# Tuning a nanobody against an Arf-GAP domain-containing protein

The target is an Arf-GAP domain-containing protein, with this sequence: MSATARRKQEEKHLKLVRELGSRPHNRQCFECEQRGPTYIDITVGSFVCTSCSGILRGLNPPHRVKSISMTTFTEQEIEFLQSHGNEALLQLSRVEEGLQAEAIQPVFTM

The starting nanobody, numbered sequentially rather than by an antibody scheme, is: QVQLVESGGGLVQAEGSLRLSCLVSGDISSYFLLGWYRQAPGKQREFVARITSAGSTNYADSVRGRFTISKDNSKKTLYLQMGSLQPEDTAVYYCRLEGGGSYWGQGTQVTVSS

Modelled complex:
């Protein structure tokens, strides 16, 4: 793959991530609800603010986080994010009186 | 492959305090939620409190201001500090983890006498 083709693919993926970030629930940090998330926790598929991303990076074991605007995403990561996001995690968080939702599998670095 | 073990339940008088602990073990690499639920005899299991992996908390209205959820990442332990306890808080308390699956502890009995 040429350098030009690789750059175009990376720009396509970045645009897809920005589109995902514009979905209603992804406009607030999953952790603290601060508007305008700047990072993605790629381990669980959440959109988070800068300060929460730092906390998630410090977990034991740490979560893997990526800057929305400053990193590249793989096709596998894009597919994971398309099926996850803050809405899905919020629904799992609110299973309070009934059957549990199906488990969400972590995405590991590819 | 995640195990949750509650402790700290018991009998306490009204207006008393109690601290529950939940020790978490196994593969927790992808958890995003820890929580406390409770079930009184003849009632459905109900939400009490939850904390996200980065530390944000949410409470049921019935316990807000009286209970505090917290965690210690280095000890892999979830806590529930319960204050101003009332007989209506009597229940089996369960801890829960979400991430890579949904996991529950076996429960610990809290009994609040009048």
């Amino acid at each position: 793959m040429s350098a030009t083709a690789r750059r175009k693919q990376e720009e396509k993926h970045l645009k897809l991530v920005r589109e995902l970030g514009s979905r209603p629930h992804n406009r607030q940090c999953f952790e603290c609800e601060q508007r305008g998330p700047t990072y993605i926790d790629i381990t669980v598929g959440s959109f988070v603010c800068t300060s929460c991303s730092g906390i998630l990076r410090g977990l034991n074991p740490p979560h893997r986080v990526k800057s929305i605007s400053m990193t590249t995403f793989t096709e596998q990561e894009i597919e994971f994010l398309q099926s996850h996001g803050n809405e899905a995690l919020l629904q799992l968080s609110r299973v309070e009186e009934g059957l549990q939702a199906e488990a969400i599998q972590p995405v590991f670095t590819m | 492959q995640v195990q949750l073990v509650e402790s700290g339940g018991g009998l306490v008088q009204a207006e008393g305090s109690l601290r529950l602990s939940c020790l978490v073990s196994g593969d927790i690499s992808s958890y995003f939620l820890l929580g406390w639920y409770r079930q009184a005899p003849g009632k459905q299991r109900e939400f009490v409190a939850r904390i996200t992996s980065a530390g944000s908390t949410n409470y049921a209205d019935s316990v807000r201001g009286r209970f505090t959820i917290s965690k210690d990442n280095s000890k892999k332990t979830l806590y529930l500090q319960m204050g101003s306890l009332q007989p209506e808080d009597t229940a089996v308390y369960y801890c829960r983890l979400e991430g890579g699956g949904s996991y529950w502890g076996q429960g610990t009995q809290v009994t609040v006498s009048s």

Nothing here is measured in a lab: the structures and the effects on binding are all computational predictions.

1. What is S29K likely to do to binding? Likely diminish it. The binder's Ser29, in the CDR1 loop, makes a backbone hydrogen bond to the target's His63. With lysine there, the nanobody shifts, that bond disappears, and the new residue only grazes the target's Pro61. The long, charged side chain seems to find nothing that repays the loss, and the starting design remains the running best.

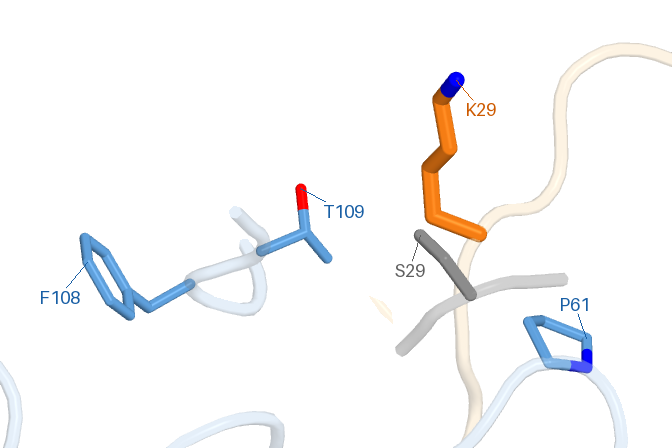
S29K with the target's Pro61, Phe108 and Thr109, showing the old side chain in gray, the new one in orange and target residues in blue. Dashes in these pictures mark polar contacts in a single prediction; the description keeps to bonds found in a majority of the models.

2. How is S102D predicted to affect complex formation? The complex is predicted to be disfavoured. Neither serine nor aspartate at this CDR3 position keeps a lasting contact with the target, yet the nanobody settles differently. The added negative charge may influence the loop, but the contacts do not explain the result. The swap is dropped.

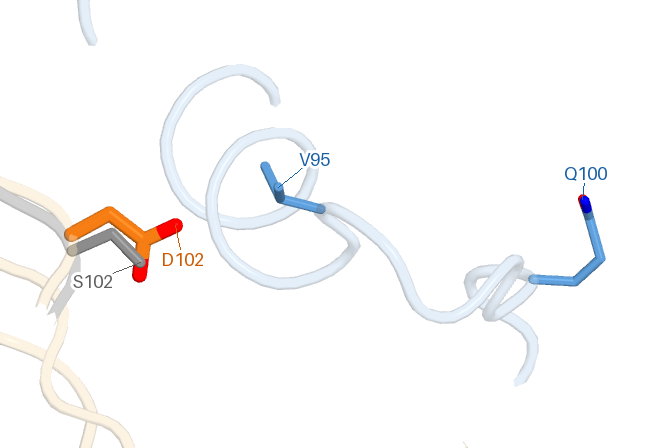
S102D with the target's Val95 and Gln100.

3. Is this binder improved by E98F and G101L together? It appears not; predicted binding worsens sharply. In the running best, CDR3's Glu98 just brushes the target's Leu92, while the binder's Gly101 has no regular partner. With both positions made hydrophobic, the nanobody cannot be placed reliably on the target. There are no new contacts to interpret and no way to divide the blame, and neither swap is kept.

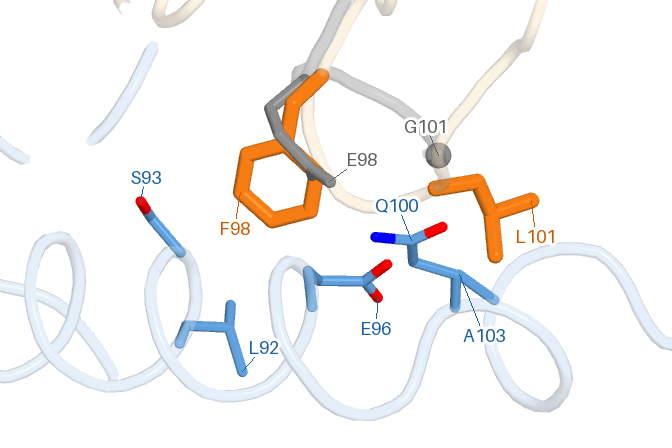
E98F and G101L with the target's Leu92, Ser93, Glu96, Gln100 and Ala103.

4. If we make S53G and E98Y, do we lose affinity? Yes, predicted affinity falls. Ser53 in CDR2 hydrogen-bonds to the target's Glu31, whereas glycine only skims the target's Glu31, Leu56 and Leu59. In CDR3, Tyr98 trades a faint contact with the target's Leu92 for packing against its Ser93. The nanobody also moves, and its Arg96 loses a hydrogen bond to the target's Leu92 backbone. The lost bonds may outweigh the new packing, and the pair is set aside.

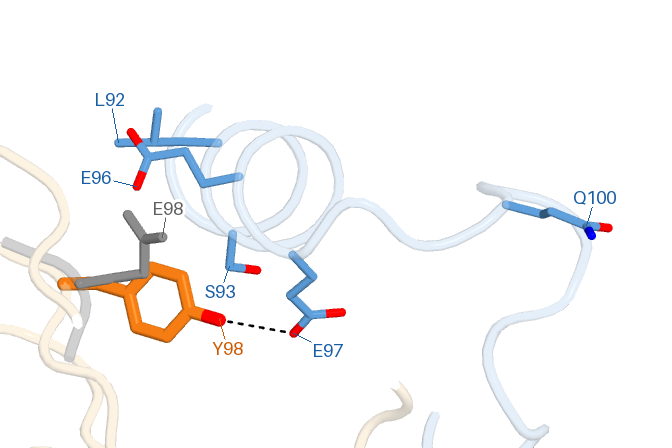
E98Y with the target's Leu92, Ser93, Glu96, Glu97 and Gln100.

5. Is there any binding benefit from G99M? None; it is predicted to be a serious liability. Gly99 in CDR3 has no persistent contact with the target, and methionine gains none, although the binding geometry changes. Glycine allows backbone shapes that other residues resist, so the loop may need that freedom, but the contacts themselves offer no explanation. Glycine stays.

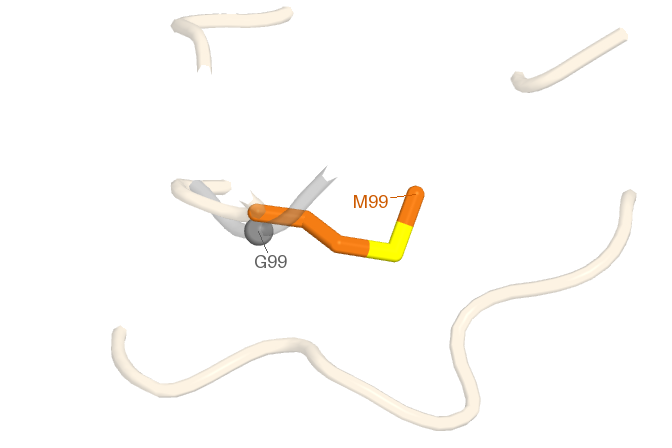
G99M, with no target residue near enough to be drawn.

6. Are S30Y and G99P tolerated without loss of affinity? No, a great deal of predicted affinity is lost. CDR1's Ser30 lightly touches the target's Thr43, Val44 and His63, while tyrosine rests against the target's Thr43 and Pro61. In the repositioned binder, Pro99 meets the target's Pro106 and Asp27 reaches the target's Pro61, but Arg96 gives up its bond to the target's Leu92 backbone. Extra packing does not guarantee a better design. Losing the flexible glycine could be a cost, as in step 5, though this pair cannot establish that. Both swaps are discarded.

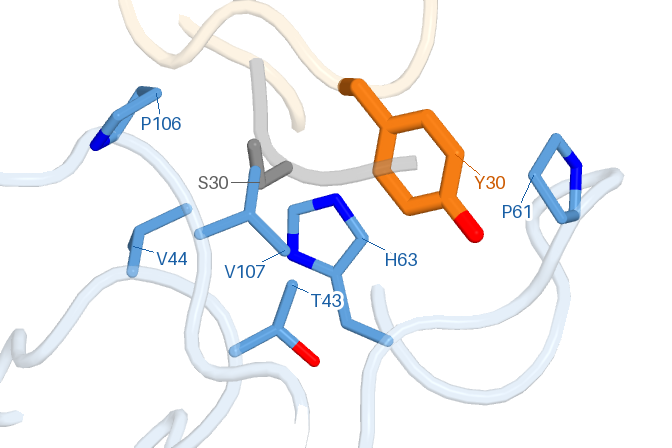
S30Y with the target's Thr43, Val44, Pro61, His63, Pro106 and Val107.

7. What is S56P likely to do to binding? Likely enhance it. Ser56 in CDR2 lies against the target's Glu31 and hydrogen-bonds to its backbone. Proline gives up that bond but packs against both Glu31 and Cys32 of the target, and the binder's Ser53 gains a backbone hydrogen bond to the same glutamate. Proline's ring restricts the backbone, so it may hold CDR2 in a shape that suits this patch. The S56P design becomes the running best.

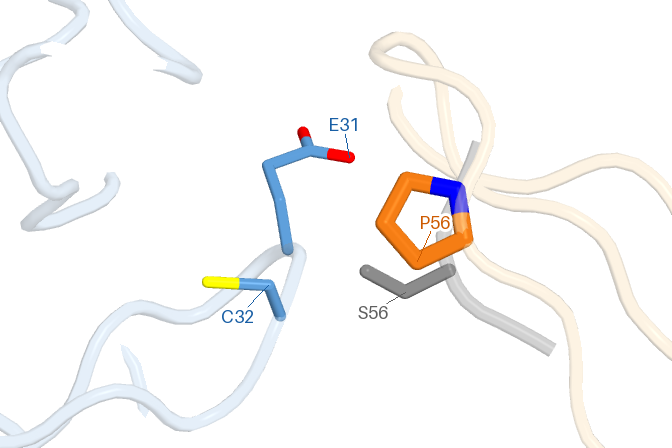
S56P with the target's Glu31 and Cys32.

8. What outcome is expected for complex formation with A54V? It is predicted to be strongly disfavoured. Ala54 in CDR2 makes a backbone hydrogen bond to the target's Glu31 and nestles among that residue and the target's Cys52, Ile55 and Leu56. Valine keeps all the same partners, so lost contacts are not the explanation. The nanobody does shift, which suggests that a site snug around a methyl group takes a branched side chain only at a cost to the overall fit. Alanine is retained.

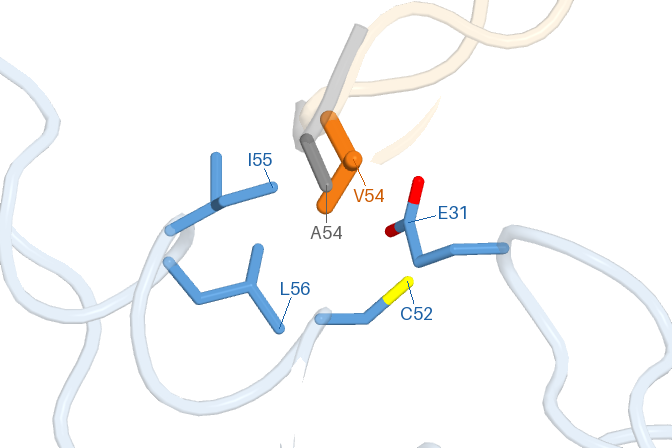
A54V with the target's Glu31, Cys52, Ile55 and Leu56.

9. Do G55Y and R96H improve this binder? It appears not; modelled binding is far worse. Gly55 in CDR2 makes only glancing contact with the target's Glu31. In the running best, CDR3's Arg96 hydrogen-bonds to the backbone of the target's Leu92 and Ser93 and leans on the latter. After the swaps, no dependable bound arrangement emerges. Histidine may be too short to replace arginine, or tyrosine may distort CDR2, or both. Neither is carried forward.

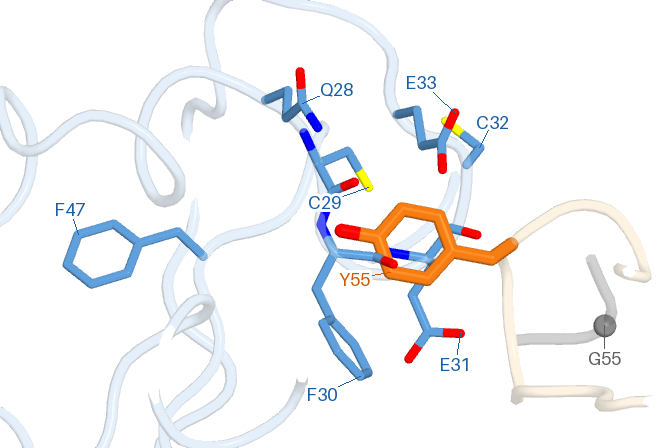
G55Y laid onto the earlier design's pose, with target residues including Phe30, Glu31, Cys32 and Phe47.

10. If we make Y31I and L33T, do we lose affinity? No, we are predicted to gain it. Both positions are in CDR1. Isoleucine at 31, like the tyrosine before it, hardly engages the target's Val44 and His63. At 33, threonine preserves leucine's packing against the target's Ser93 and adds a hydrogen bond, a natural match between hydroxyl-bearing residues. As the nanobody resettles, its Ile28, Arg50 and Glu98 gain packing against the target's Pro61, Arg94 and Leu92, respectively. The new bond plausibly contributes, but the gain belongs to the pair, and both join S56P in the running best.

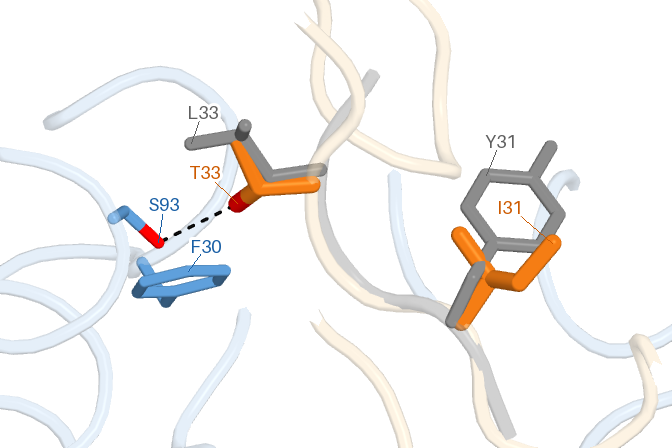
L33T and Y31I with the target's Phe30 and Ser93.

11. Does any binding benefit come from G55S with R96N? None; the pair is a major predicted liability. Beforehand, the binder's Gly55 sits at the edge of the target's Glu31, while the binder's Arg96 bonds to the target's Leu92 backbone and lies along its Val95. The variant has no trustworthy placement on the target. These are the positions changed in step 9, and smaller replacements also fare badly. Arginine's reach or glycine's flexibility may be needed, but neither is tested alone. The running best stands.

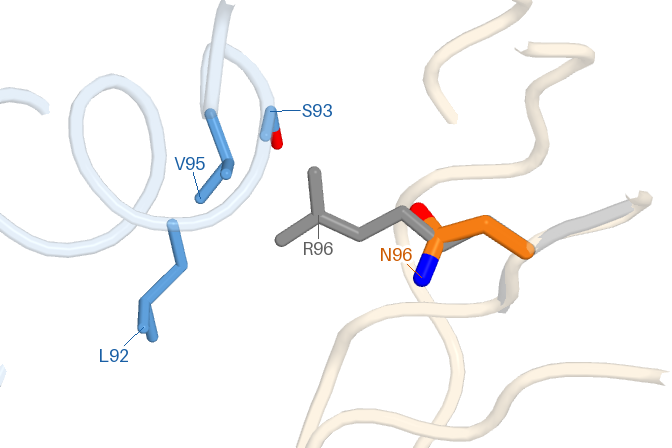
R96N laid onto the earlier design's pose, with the target's Leu92, Ser93 and Val95.

12. Is S53F tolerated without loss of affinity? No, computed affinity drops steeply. The binder's Ser53 uses its backbone to hydrogen-bond to the target's Glu31. Phenylalanine could in principle do the same, yet the way this variant binds becomes uncertain. A large ring may simply not fit where CDR2 approaches the target so closely, and the swap is rejected.

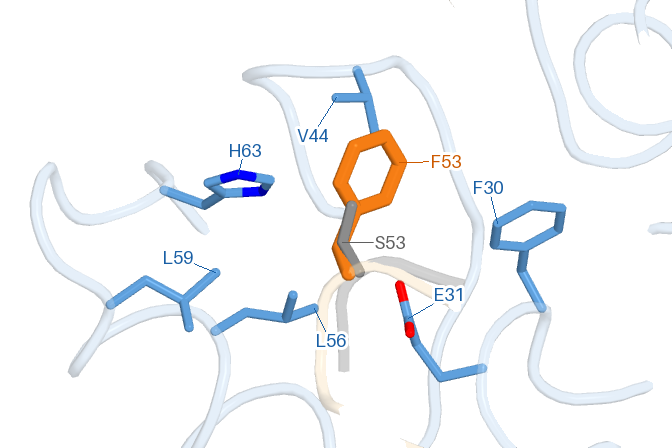
S53F with the target's Phe30, Glu31, Val44, Leu56, Leu59 and His63.

13. What are S30N and T33L expected to do to complex formation? They are predicted to disfavour it. In CDR1, asparagine at 30 makes the same slight contact as serine with the target's Thr43 and Val44. Restoring leucine at 33 removes the hydrogen bond to the target's Ser93 and leaves only a light touch. The binder's Arg96 gains a bond to that serine's backbone, but its Arg50 and Glu98 lose their packing against the target's Arg94 and Leu92. This supports a role for threonine, although S30N could share the blame. Neither swap stays.

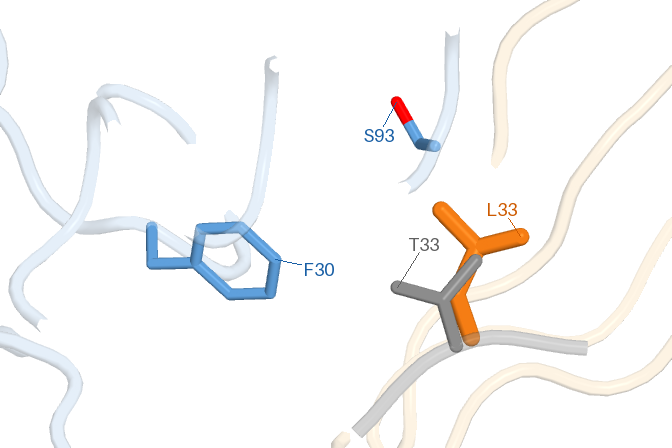
T33L with the target's Phe30 and Ser93.

14. Is the binder improved by A54I and P56L? It appears not; predicted binding deteriorates greatly. In CDR2, Ala54 fits against the target's Glu31, Cys52, Ile55 and Leu56, and Pro56 against the target's Glu31 and Cys32. With both enlarged, the complex can no longer be modelled with confidence. Crowding at 54 would agree with the valine result in step 8, though losing proline's rigidity may also matter. The running best is unchanged.

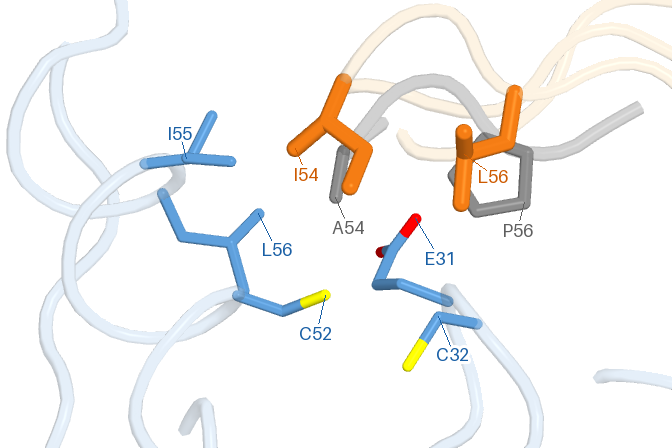
A54I and P56L with the target's Glu31, Cys32, Cys52, Ile55 and Leu56.

15. If we make F32Y, do we lose affinity? Yes, predicted affinity falls a long way. Phe32 in CDR1 sits in a hydrophobic patch formed by the target's Phe30, Val44, Leu89 and Leu92. Tyrosine loses touch with the last of these, the nanobody moves, and its Thr33 loses both packing and hydrogen bonding with the target's Ser93. The binder's Arg50 does draw away from the like-charged target Arg94, apparently without enough benefit to compensate. Burying a hydroxyl among nonpolar side chains is costly, which probably explains the loss. Phenylalanine is kept.

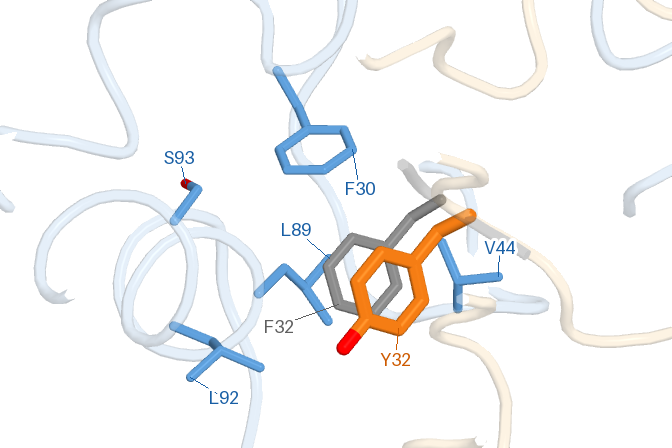
F32Y with the target's Phe30, Val44, Leu89, Leu92 and Ser93.

16. Is there any binding benefit from S30D? None; it is a large liability in the prediction. The binder's Ser30 scarcely meets the target's Thr43 and Val44, yet aspartate leaves the nanobody without a well-defined binding position. A negative charge may be unwelcome beside these uncharged residues, although such light contacts do not account for so large an effect. Serine stays.

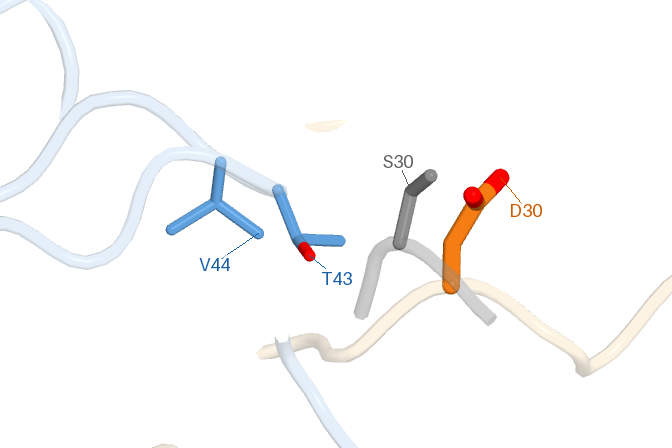
S30D laid onto the earlier design's pose, with the target's Thr43 and Val44.

The best design overall carries Y31I, L33T and S56P. It is predicted to bind far better than the starting nanobody, and its interface is modelled with confidence.

Its sequence is: QVQLVESGGGLVQAEGSLRLSCLVSGDISSIFTLGWYRQAPGKQREFVARITSAGPTNYADSVRGRFTISKDNSKKTLYLQMGSLQPEDTAVYYCRLEGGGSYWGQGTQVTVSS

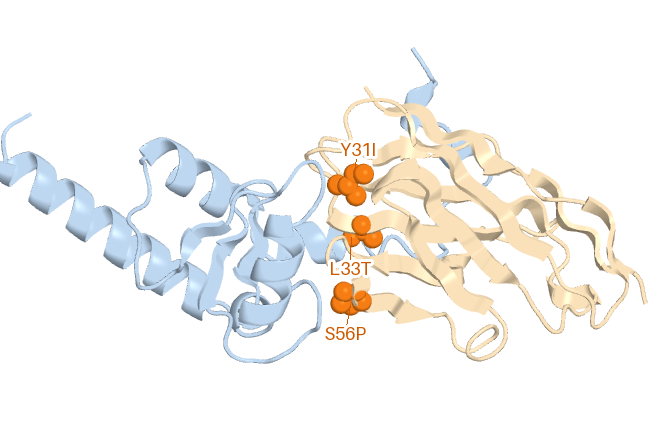
The whole final complex, with the target in pale blue, the binder in pale orange and the side chains changed by Y31I, L33T and S56P as orange spheres.

So what does this target want from a binder? Around the target's Glu31, the predictions favour a compact CDR2 that supplies hydrogen bonds from Thr52 and from the backbones of Ser53 and Ala54. They favour keeping the binder's position 54 as small as alanine, facing the target's Cys52, Ile55 and Leu56, and placing proline at 56 against the target's Glu31 and Cys32.

In CDR1, they favour the nonpolar ring of Phe32 in the patch formed by the target's Phe30, Val44, Leu89 and Leu92. They also favour Ile31 together with a small, polar Thr33 that bonds to the target's Ser93. The binder's long Arg50 and Arg96 side chains reach the target's backbone at Ser93 and Leu92, while its Ile28 and Glu98 add packing.

The predictions argue against bulk at binder positions 53 and 54, a hydroxyl on the ring at 32, lysine at 29, aspartate at 30, and replacing Gly55 and Arg96 together. They also favour leaving the binder's Gly99 and Ser102 alone, even though neither keeps a steady hold on the target.